The target is a bacterial tryptophanase.

Target sequence: MGEKALSYGIPIVQPAGGHALYIDAKTFVPHIPPHQYPGHSVACEIYLIGGVRAVELGTLAFGVAGANGEPDKPATHELVRLAAPRRTYTQSHFDYVAEVLEKLAESKEKLKGYEIIEQPEQLRHFTAKLRPLT

Starting binder sequence: HSRRERARRLRAAQRLLLKLVAGEPDERFVDELEKYGFIEVSEEGGRRVATINVREIREYLPPYAEIFVEAAEDYFTNVEGMRVRFRQ

This is the structural model for those sequences.
Amino acid sequence: MGEKALSYGIPIVQPAGGHALYIDAKTFVPHIPPHQYPGHSVACEIYLIGGVRAVELGTLAFGVAGANGEPDKPATHELVRLAAPRRTYTQSHFDYVAEVLEKLAESKEKLKGYEIIEQPEQLRHFTAKLRPLT
Amino acid sequence: HSRRERARRLRAAQRLLLKLVAGEPDERFVDELEKYGFIEVSEEGGRRVATINVREIREYLPPYAEIFVEAAEDYFTNVEGMRVRFRQ
């Protein structure tokens, strides 16, 4: 799965244990600034393409909301986690995810950011309301 | 802990999780994990042991606790070469 992602031009980070693959959305979609949530945009696109759920570890989850209309203070990274549990997933599941990632790479230049229209004080990534930018 | 101290610990947990996942430890990385009580490093019979405090991680990063614990286990096992233990 990681070798396939790299072959499609998707920059990844892979912890030594190999239980997950992380997409580096900051490098993958540099046209989306942190306050438009590039990790969230990539996670949404993966789901739209093939129903694969991913976890955003970036400015939506870990950023600090800006005051008075100012942009968010960004997280240090914009990562998107894909689970790779060897005991649970078959080779056909990994092949399907690789197909989704190929289509993601084909659409990367068309990806848009998101804006928050409603958010709680804490843990906004669970309950915030967002809409895609045009 | 005070409200300000809890916020500081939350931000530390987030930053440390990203360093674990990104594979970007610095020289203070293990010290910070110990400082906030997420990890305890000890020695048993000449072997270094990393005890991962699952309860403390869950206290500050409940939606990400499993990810943090997994990344920490991978780091201490595969990068530091330590025996890993868990404290619930």

All structures and effects on binding described here come from computational prediction, not from laboratory measurement.

## Round 1: positions 17 and 70

The binder edits L17->Y and E70->N are predicted to be severely damaging, and no reliable complex emerges. In the starting design, L17 of helix 1 rests on the target's F62, while E70 of helix 4 lies against the target's H19 and forms a salt bridge with its R81. Asparagine lacks the charge for that bridge, and tyrosine may crowd F62. The starting design remains the parent.

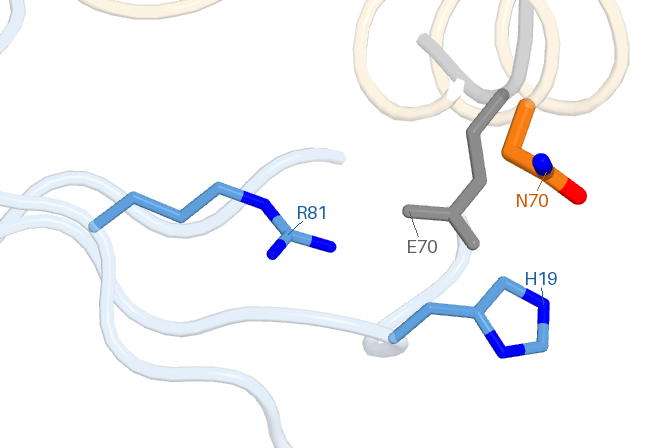
E70->N laid onto the parent's pose near H19 and R81, with the old side chain gray, the new one orange and target residues blue. The close-ups each come from a single predicted structure, whose polar contacts are dashed; some don't hold up in repeat predictions, and the text doesn't count them.

## Round 2: positions 3, 23 and 78

With R3->E, G23->N and N78->Y, the design is a better predicted binder. Loop position 23, previously without steady contact, now hydrogen-bonds to the backbone of the target's Q14. This plausibly explains the gain, since position 3 has no stable partner, Y78 gives up the asparagine's contact with the target's A16, and the binder's V21 leaves the target's L79. All three edits carry forward.

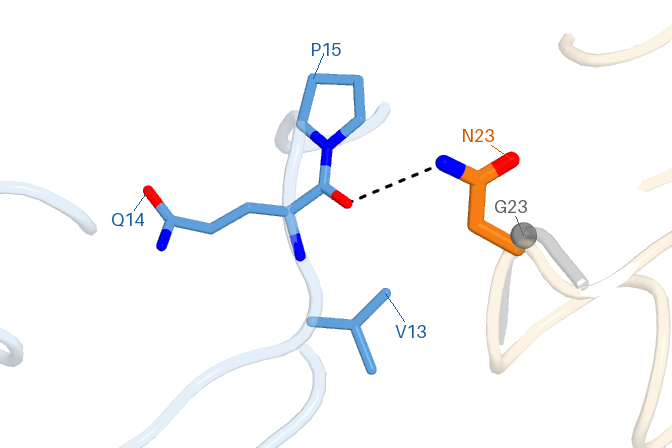
G23->N beside the target's V13, Q14 and P15.

## Round 3: positions 17 and 73

Combining L17->R with E73->L is predicted to be very harmful. The model cannot place this variant with confidence, so the parent stays. E73 only grazes the target's H19, whereas L17 packs against its F62, which makes a charged arginine at that hydrophobic contact the likelier culprit.

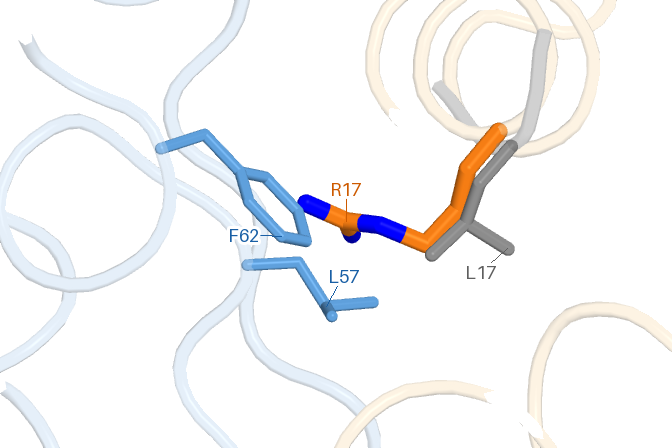
L17->R laid onto the parent's pose near the target's L57 and F62.

## Round 4: positions 70 and 73

E70->I and E73->V yield a much poorer predicted binder and are discarded. I70 still touches the target's H19 but cannot pair with its R81, and V73 makes no lasting contact. Elsewhere, the binder's L18 and E24 lose their packing on the target's L57 and H77, respectively. This stretch of helix 4 appears to need polar chemistry as well as bulk.

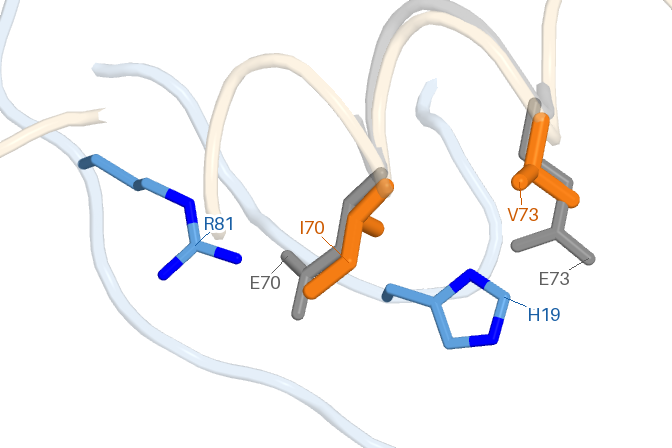
E70->I and E73->V with the target's H19 and R81.

## Round 5: positions 21 and 77

The pair V21->A and T77->I is predicted to be advantageous and joins the parent. Alanine keeps valine's contact with the target's Y22, while binder position 77 has no steady partner before or after. The binder's N23 gains packing on the target's V13 and a hydrogen bond to the P15 backbone. The binder's E73 gains a hydrogen bond to the target's H19 as D74 loses one. A smaller residue at 21 may let the neighbouring loop settle closer.

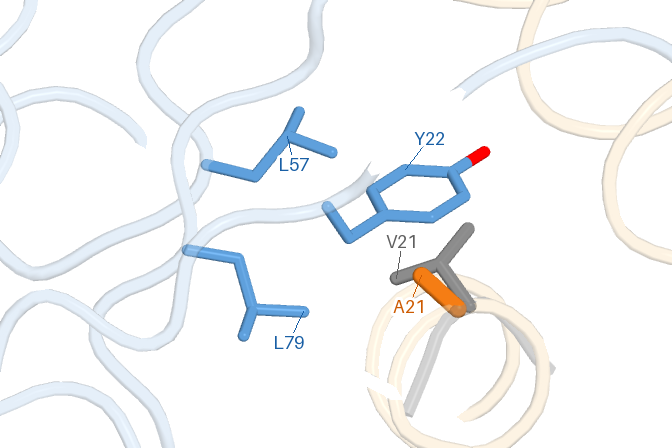
V21->A among the target's Y22, L57 and L79.

## Round 6: positions 21, 70 and 74

Together, A21->W, E70->L and D74->V are predicted to be highly damaging, with no dependable pose, and are dropped. Tryptophan may not fit where alanine meets the target's Y22, and leucine cannot bridge to its R81. Valine removes the carboxylate with which D74 hydrogen-bonds to the backbone of the target's G18 and H19. Any of these could account for the loss.

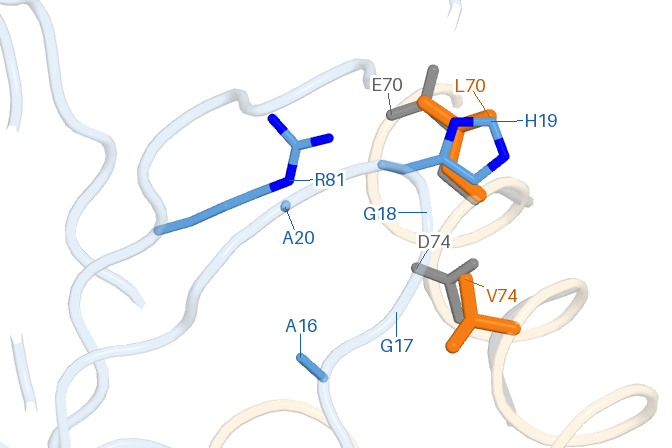
D74->V and E70->L laid onto the parent's pose near the target's A16 to A20 and R81.

## Round 7: positions 64 and 74

A far poorer predicted binder results from Y64->I and D74->Q, so neither is kept. The loop residue Y64 packs against the target's L57, F62 and H125 and hydrogen-bonds to H125; isoleucine reaches only F62. Q74 still lies against the target's G17 and H19 but loses the backbone hydrogen bonds. Both sites seem to need more than simple proximity.

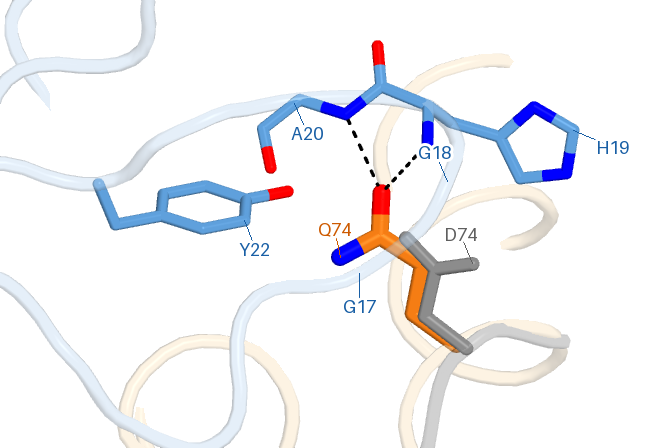
D74->Q beside the target's G17 to A20 and Y22.

## Round 8: positions 67 and 74

I67->L and D74->E are predicted to be strongly harmful and are set aside. In helix 4, L67 keeps isoleucine's contact with the target's R81 but loses V55, which the binder's Y64 picks up. E74 still hydrogen-bonds to the target's G18 backbone but leaves H19. The binder's E73 also loses its bond to H19, and N23 its hold on the target's V13 and P15. Even these conservative edits appear to disturb the fit.

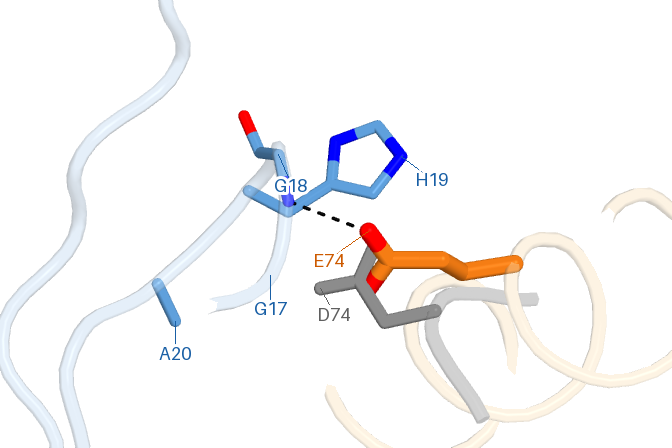
D74->E beside the target's G17, G18, H19 and A20.

## Round 9: positions 23 and 70

The variant with N23->G and E70->L is a much poorer predicted binder. Its placement is uncertain, and the parent is retained. Glycine has no side chain to replace N23 along the target's V13 to P15, and leucine forfeits the salt bridge to its R81, so separate polar anchors probably go at once.

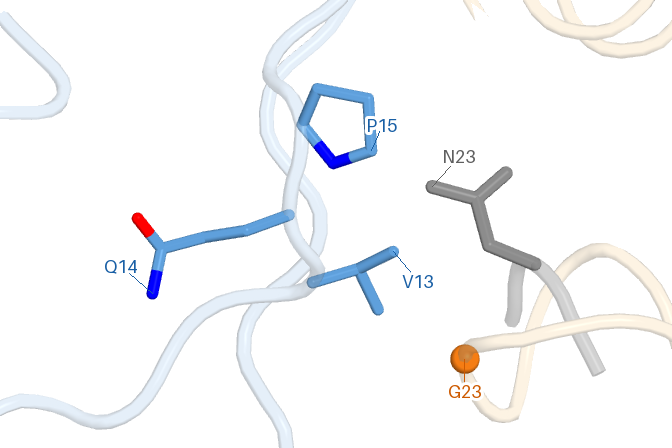
N23->G laid onto the parent's pose near the target's V13, Q14 and P15.

## Round 10: positions 17, 24 and 70

L17->I, E24->Q and E70->D are predicted to be very damaging as a set and are not adopted. Isoleucine remains hydrophobic for the target's F62, glutamine removes a loop charge beside its H77, and aspartate shortens the reach toward its R81. No trustworthy pose shows which change matters.

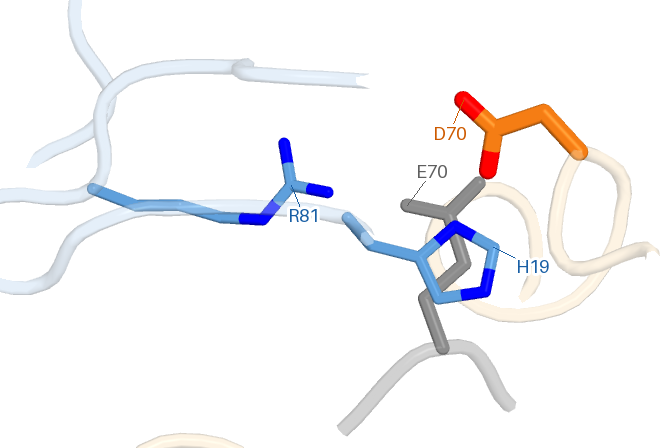
E70->D laid onto the parent's pose near the target's H19 and R81.

## Round 11: positions 23 and 64

Introducing N23->V and Y64->H is predicted to be severely harmful, and the parent stands. No convincing complex is found. Valine's side chain cannot hydrogen-bond to the backbone of the target's Q14 and P15, and histidine, smaller and more polar than tyrosine, may cover the target's L57 and F62 poorly.

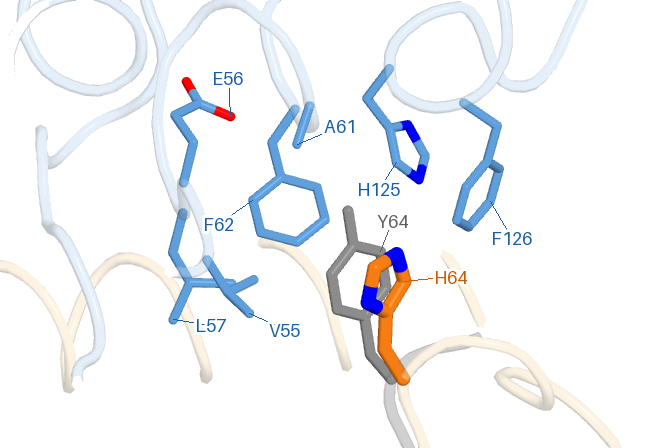
Y64->H laid onto the parent's pose near the target's V55 to L57, A61, F62, H125 and F126.

## Round 12: positions 29 and 63

F29->I and P63->A give a better predicted binder, which becomes the parent. In its loop, A63 touches the target's F126 just as proline does, while position 29 in helix 2 makes no steady contact. The binder's D74 even loses its hydrogen bond to the target's H19 backbone, so the contacts do not explain the gain.

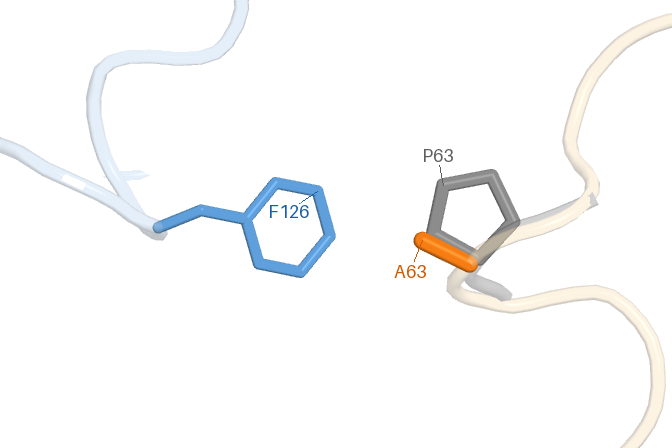
P63->A next to the target's F126.

## Round 13: positions 51 and 76

T51->I in strand 2 and F76->L in helix 4 are predicted to be highly damaging and are left behind. Neither position steadily touches the target, and the only loss is the hydrogen bond from the binder's N23 to the target's P15 backbone. That hardly explains so large an effect; the binder's own packing may be disturbed.

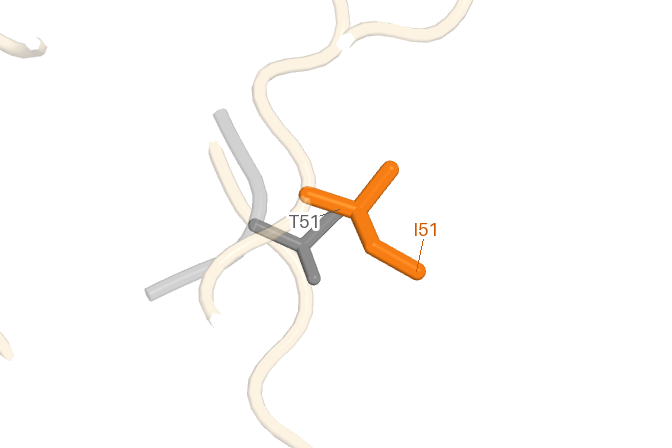
T51->I, with no target residue close enough to be drawn.

## Round 14: positions 64 and 70

With Y64->M and E70->D, the design is a far poorer predicted binder, and the parent is unchanged. D70 keeps both the packing on the target's H19 and the salt bridge to its R81. Methionine covers the target's L57 and F62 but loses H125 entirely. This points toward position 64, although the shorter aspartate may contribute.

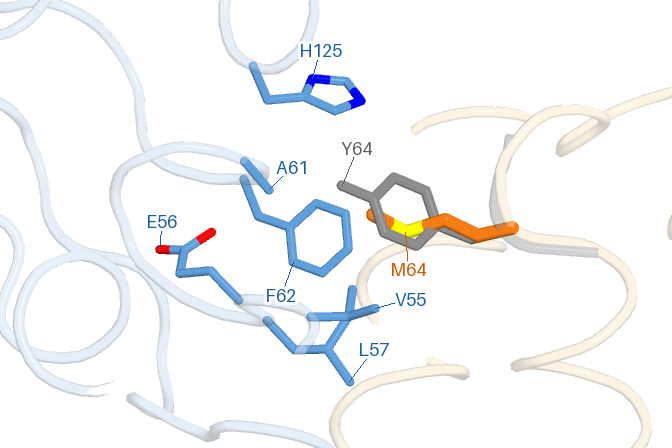
Y64->M among the target's V55 to L57, A61, F62 and H125.

## Round 15: positions 18 and 21

The helix 1 edits L18->N and A21->V are predicted to be very harmful and are dropped. L18 packs on the target's L57 and F62. Asparagine keeps F62, touches H77 and hydrogen-bonds to the target backbone at L57, T76 and H77. V21 adds the target's L79 to its Y22 contact, while the binder's E24 loses its hydrogen bond to H77. The new contacts may not repay the cost of burying an amide in a hydrophobic patch.

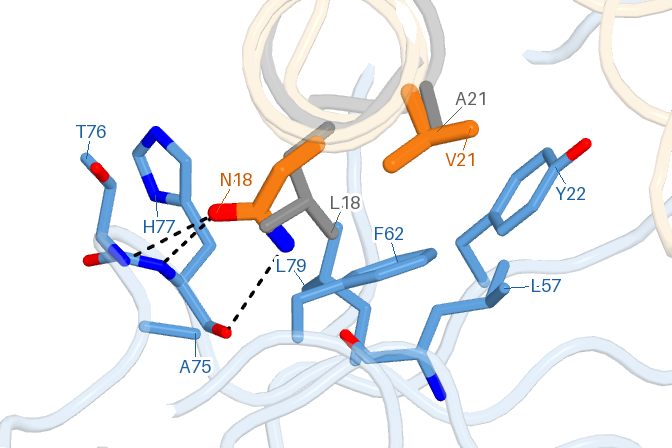
L18->N and A21->V with the target's Y22, L57, F62, A75 to H77 and L79.

## Round 16: positions 23 and 78

The reversions N23->G and Y78->N make a poorer predicted binder and are not kept. Glycine loses the hydrogen bond to the target's P15 backbone and only brushes V13. Y78, which in this parent rests on the target's G17, gives way to an asparagine that merely skims A16 and G17. The result supports keeping the pair without separating their contributions.

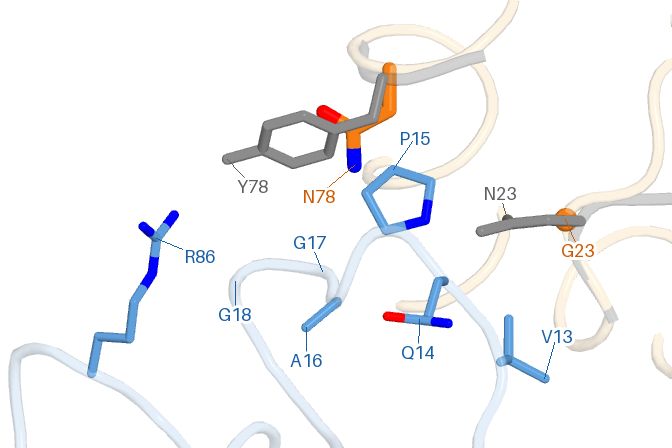
Y78->N and N23->G near the target's V13 to G18 and R86.

## Round 17: positions 17 and 80

L17->I with E80->L is predicted to be helpful, and both edits enter the parent. Isoleucine preserves the packing on the target's F62, position 80 in helix 4 remains without steady contact, and the binder's D74 regains its hydrogen bond to the target's H19 backbone. Neither edit can be credited alone, but the result suggests that the loss in round 10 owes more to E24->Q or E70->D than to I17.

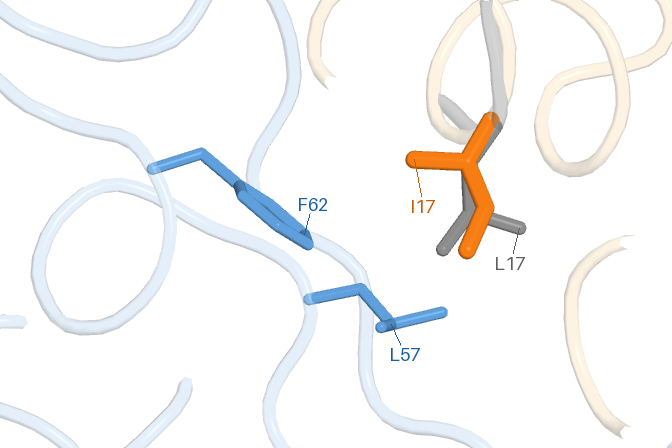
L17->I beside the target's L57 and F62.

## Round 18: positions 64, 67 and 70

Y64->F, I67->V and E70->R are predicted to be damaging, so the parent is retained. F64 keeps the ring's contacts and adds the target's V55 and A61, but has no hydroxyl to bond with H125. V67 trades the target's V55 for L57 while still touching R81. R70 stays on the target's H19, joined by the binder's E73, but replaces the salt bridge with a like charge near R81. The added packing apparently cannot offset the lost polar interactions.

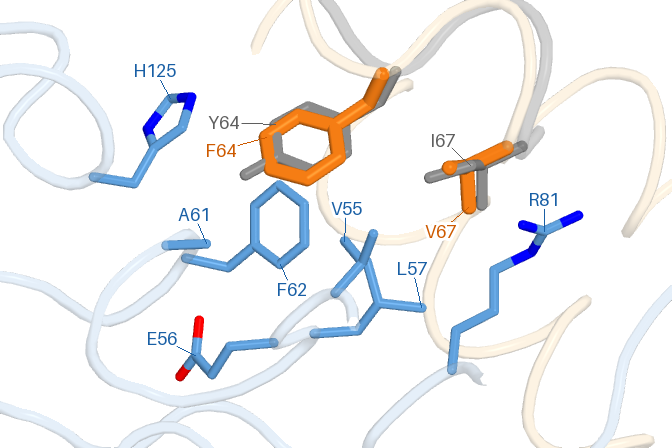
Y64->F and I67->V among the target's V55 to L57, A61, F62, R81 and H125.

## The final design

The best design is the parent from round 17, a far better predicted binder than the start, with a confidently modelled interface. It carries R3->E, L17->I, V21->A, G23->N, F29->I, P63->A, T77->I, N78->Y and E80->L.

Final sequence: HSERERARRLRAAQRLILKLAANEPDERIVDELEKYGFIEVSEEGGRRVATINVREIREYLPAYAEIFVEAAEDYFIYVLGMRVRFRQ

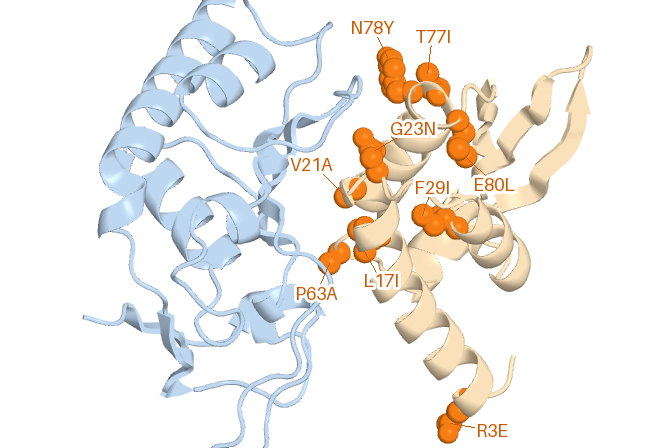
The final complex, with the target pale blue, the binder pale orange and side chains that differ from the start as orange spheres.

Because every round combines edits, preferences at single positions are inferences. Around the target's L57 and F62, the predictions favor aliphatic residues at binder positions 17 and 18, and a tyrosine at 64 that also hydrogen-bonds to the target's H125. Alanine suits 21, against the target's Y22, and 63, against its F126. Isoleucine suits 67, where it spans the target's V55 and R81.

The favored polar anchors are N23 along the target's V13 to P15, E24 at its H77, E70 paired with its R81, E73 at its H19, and the short D74 against the backbone of its G18 and H19. The predictions argue against tyrosine or arginine at 17, a polar residue at 18, bulk at 21, and replacing Y64, E70 or D74, even with close relatives. They also favor caution with T51 and F76, whose joint replacement is costly although neither steadily touches the target.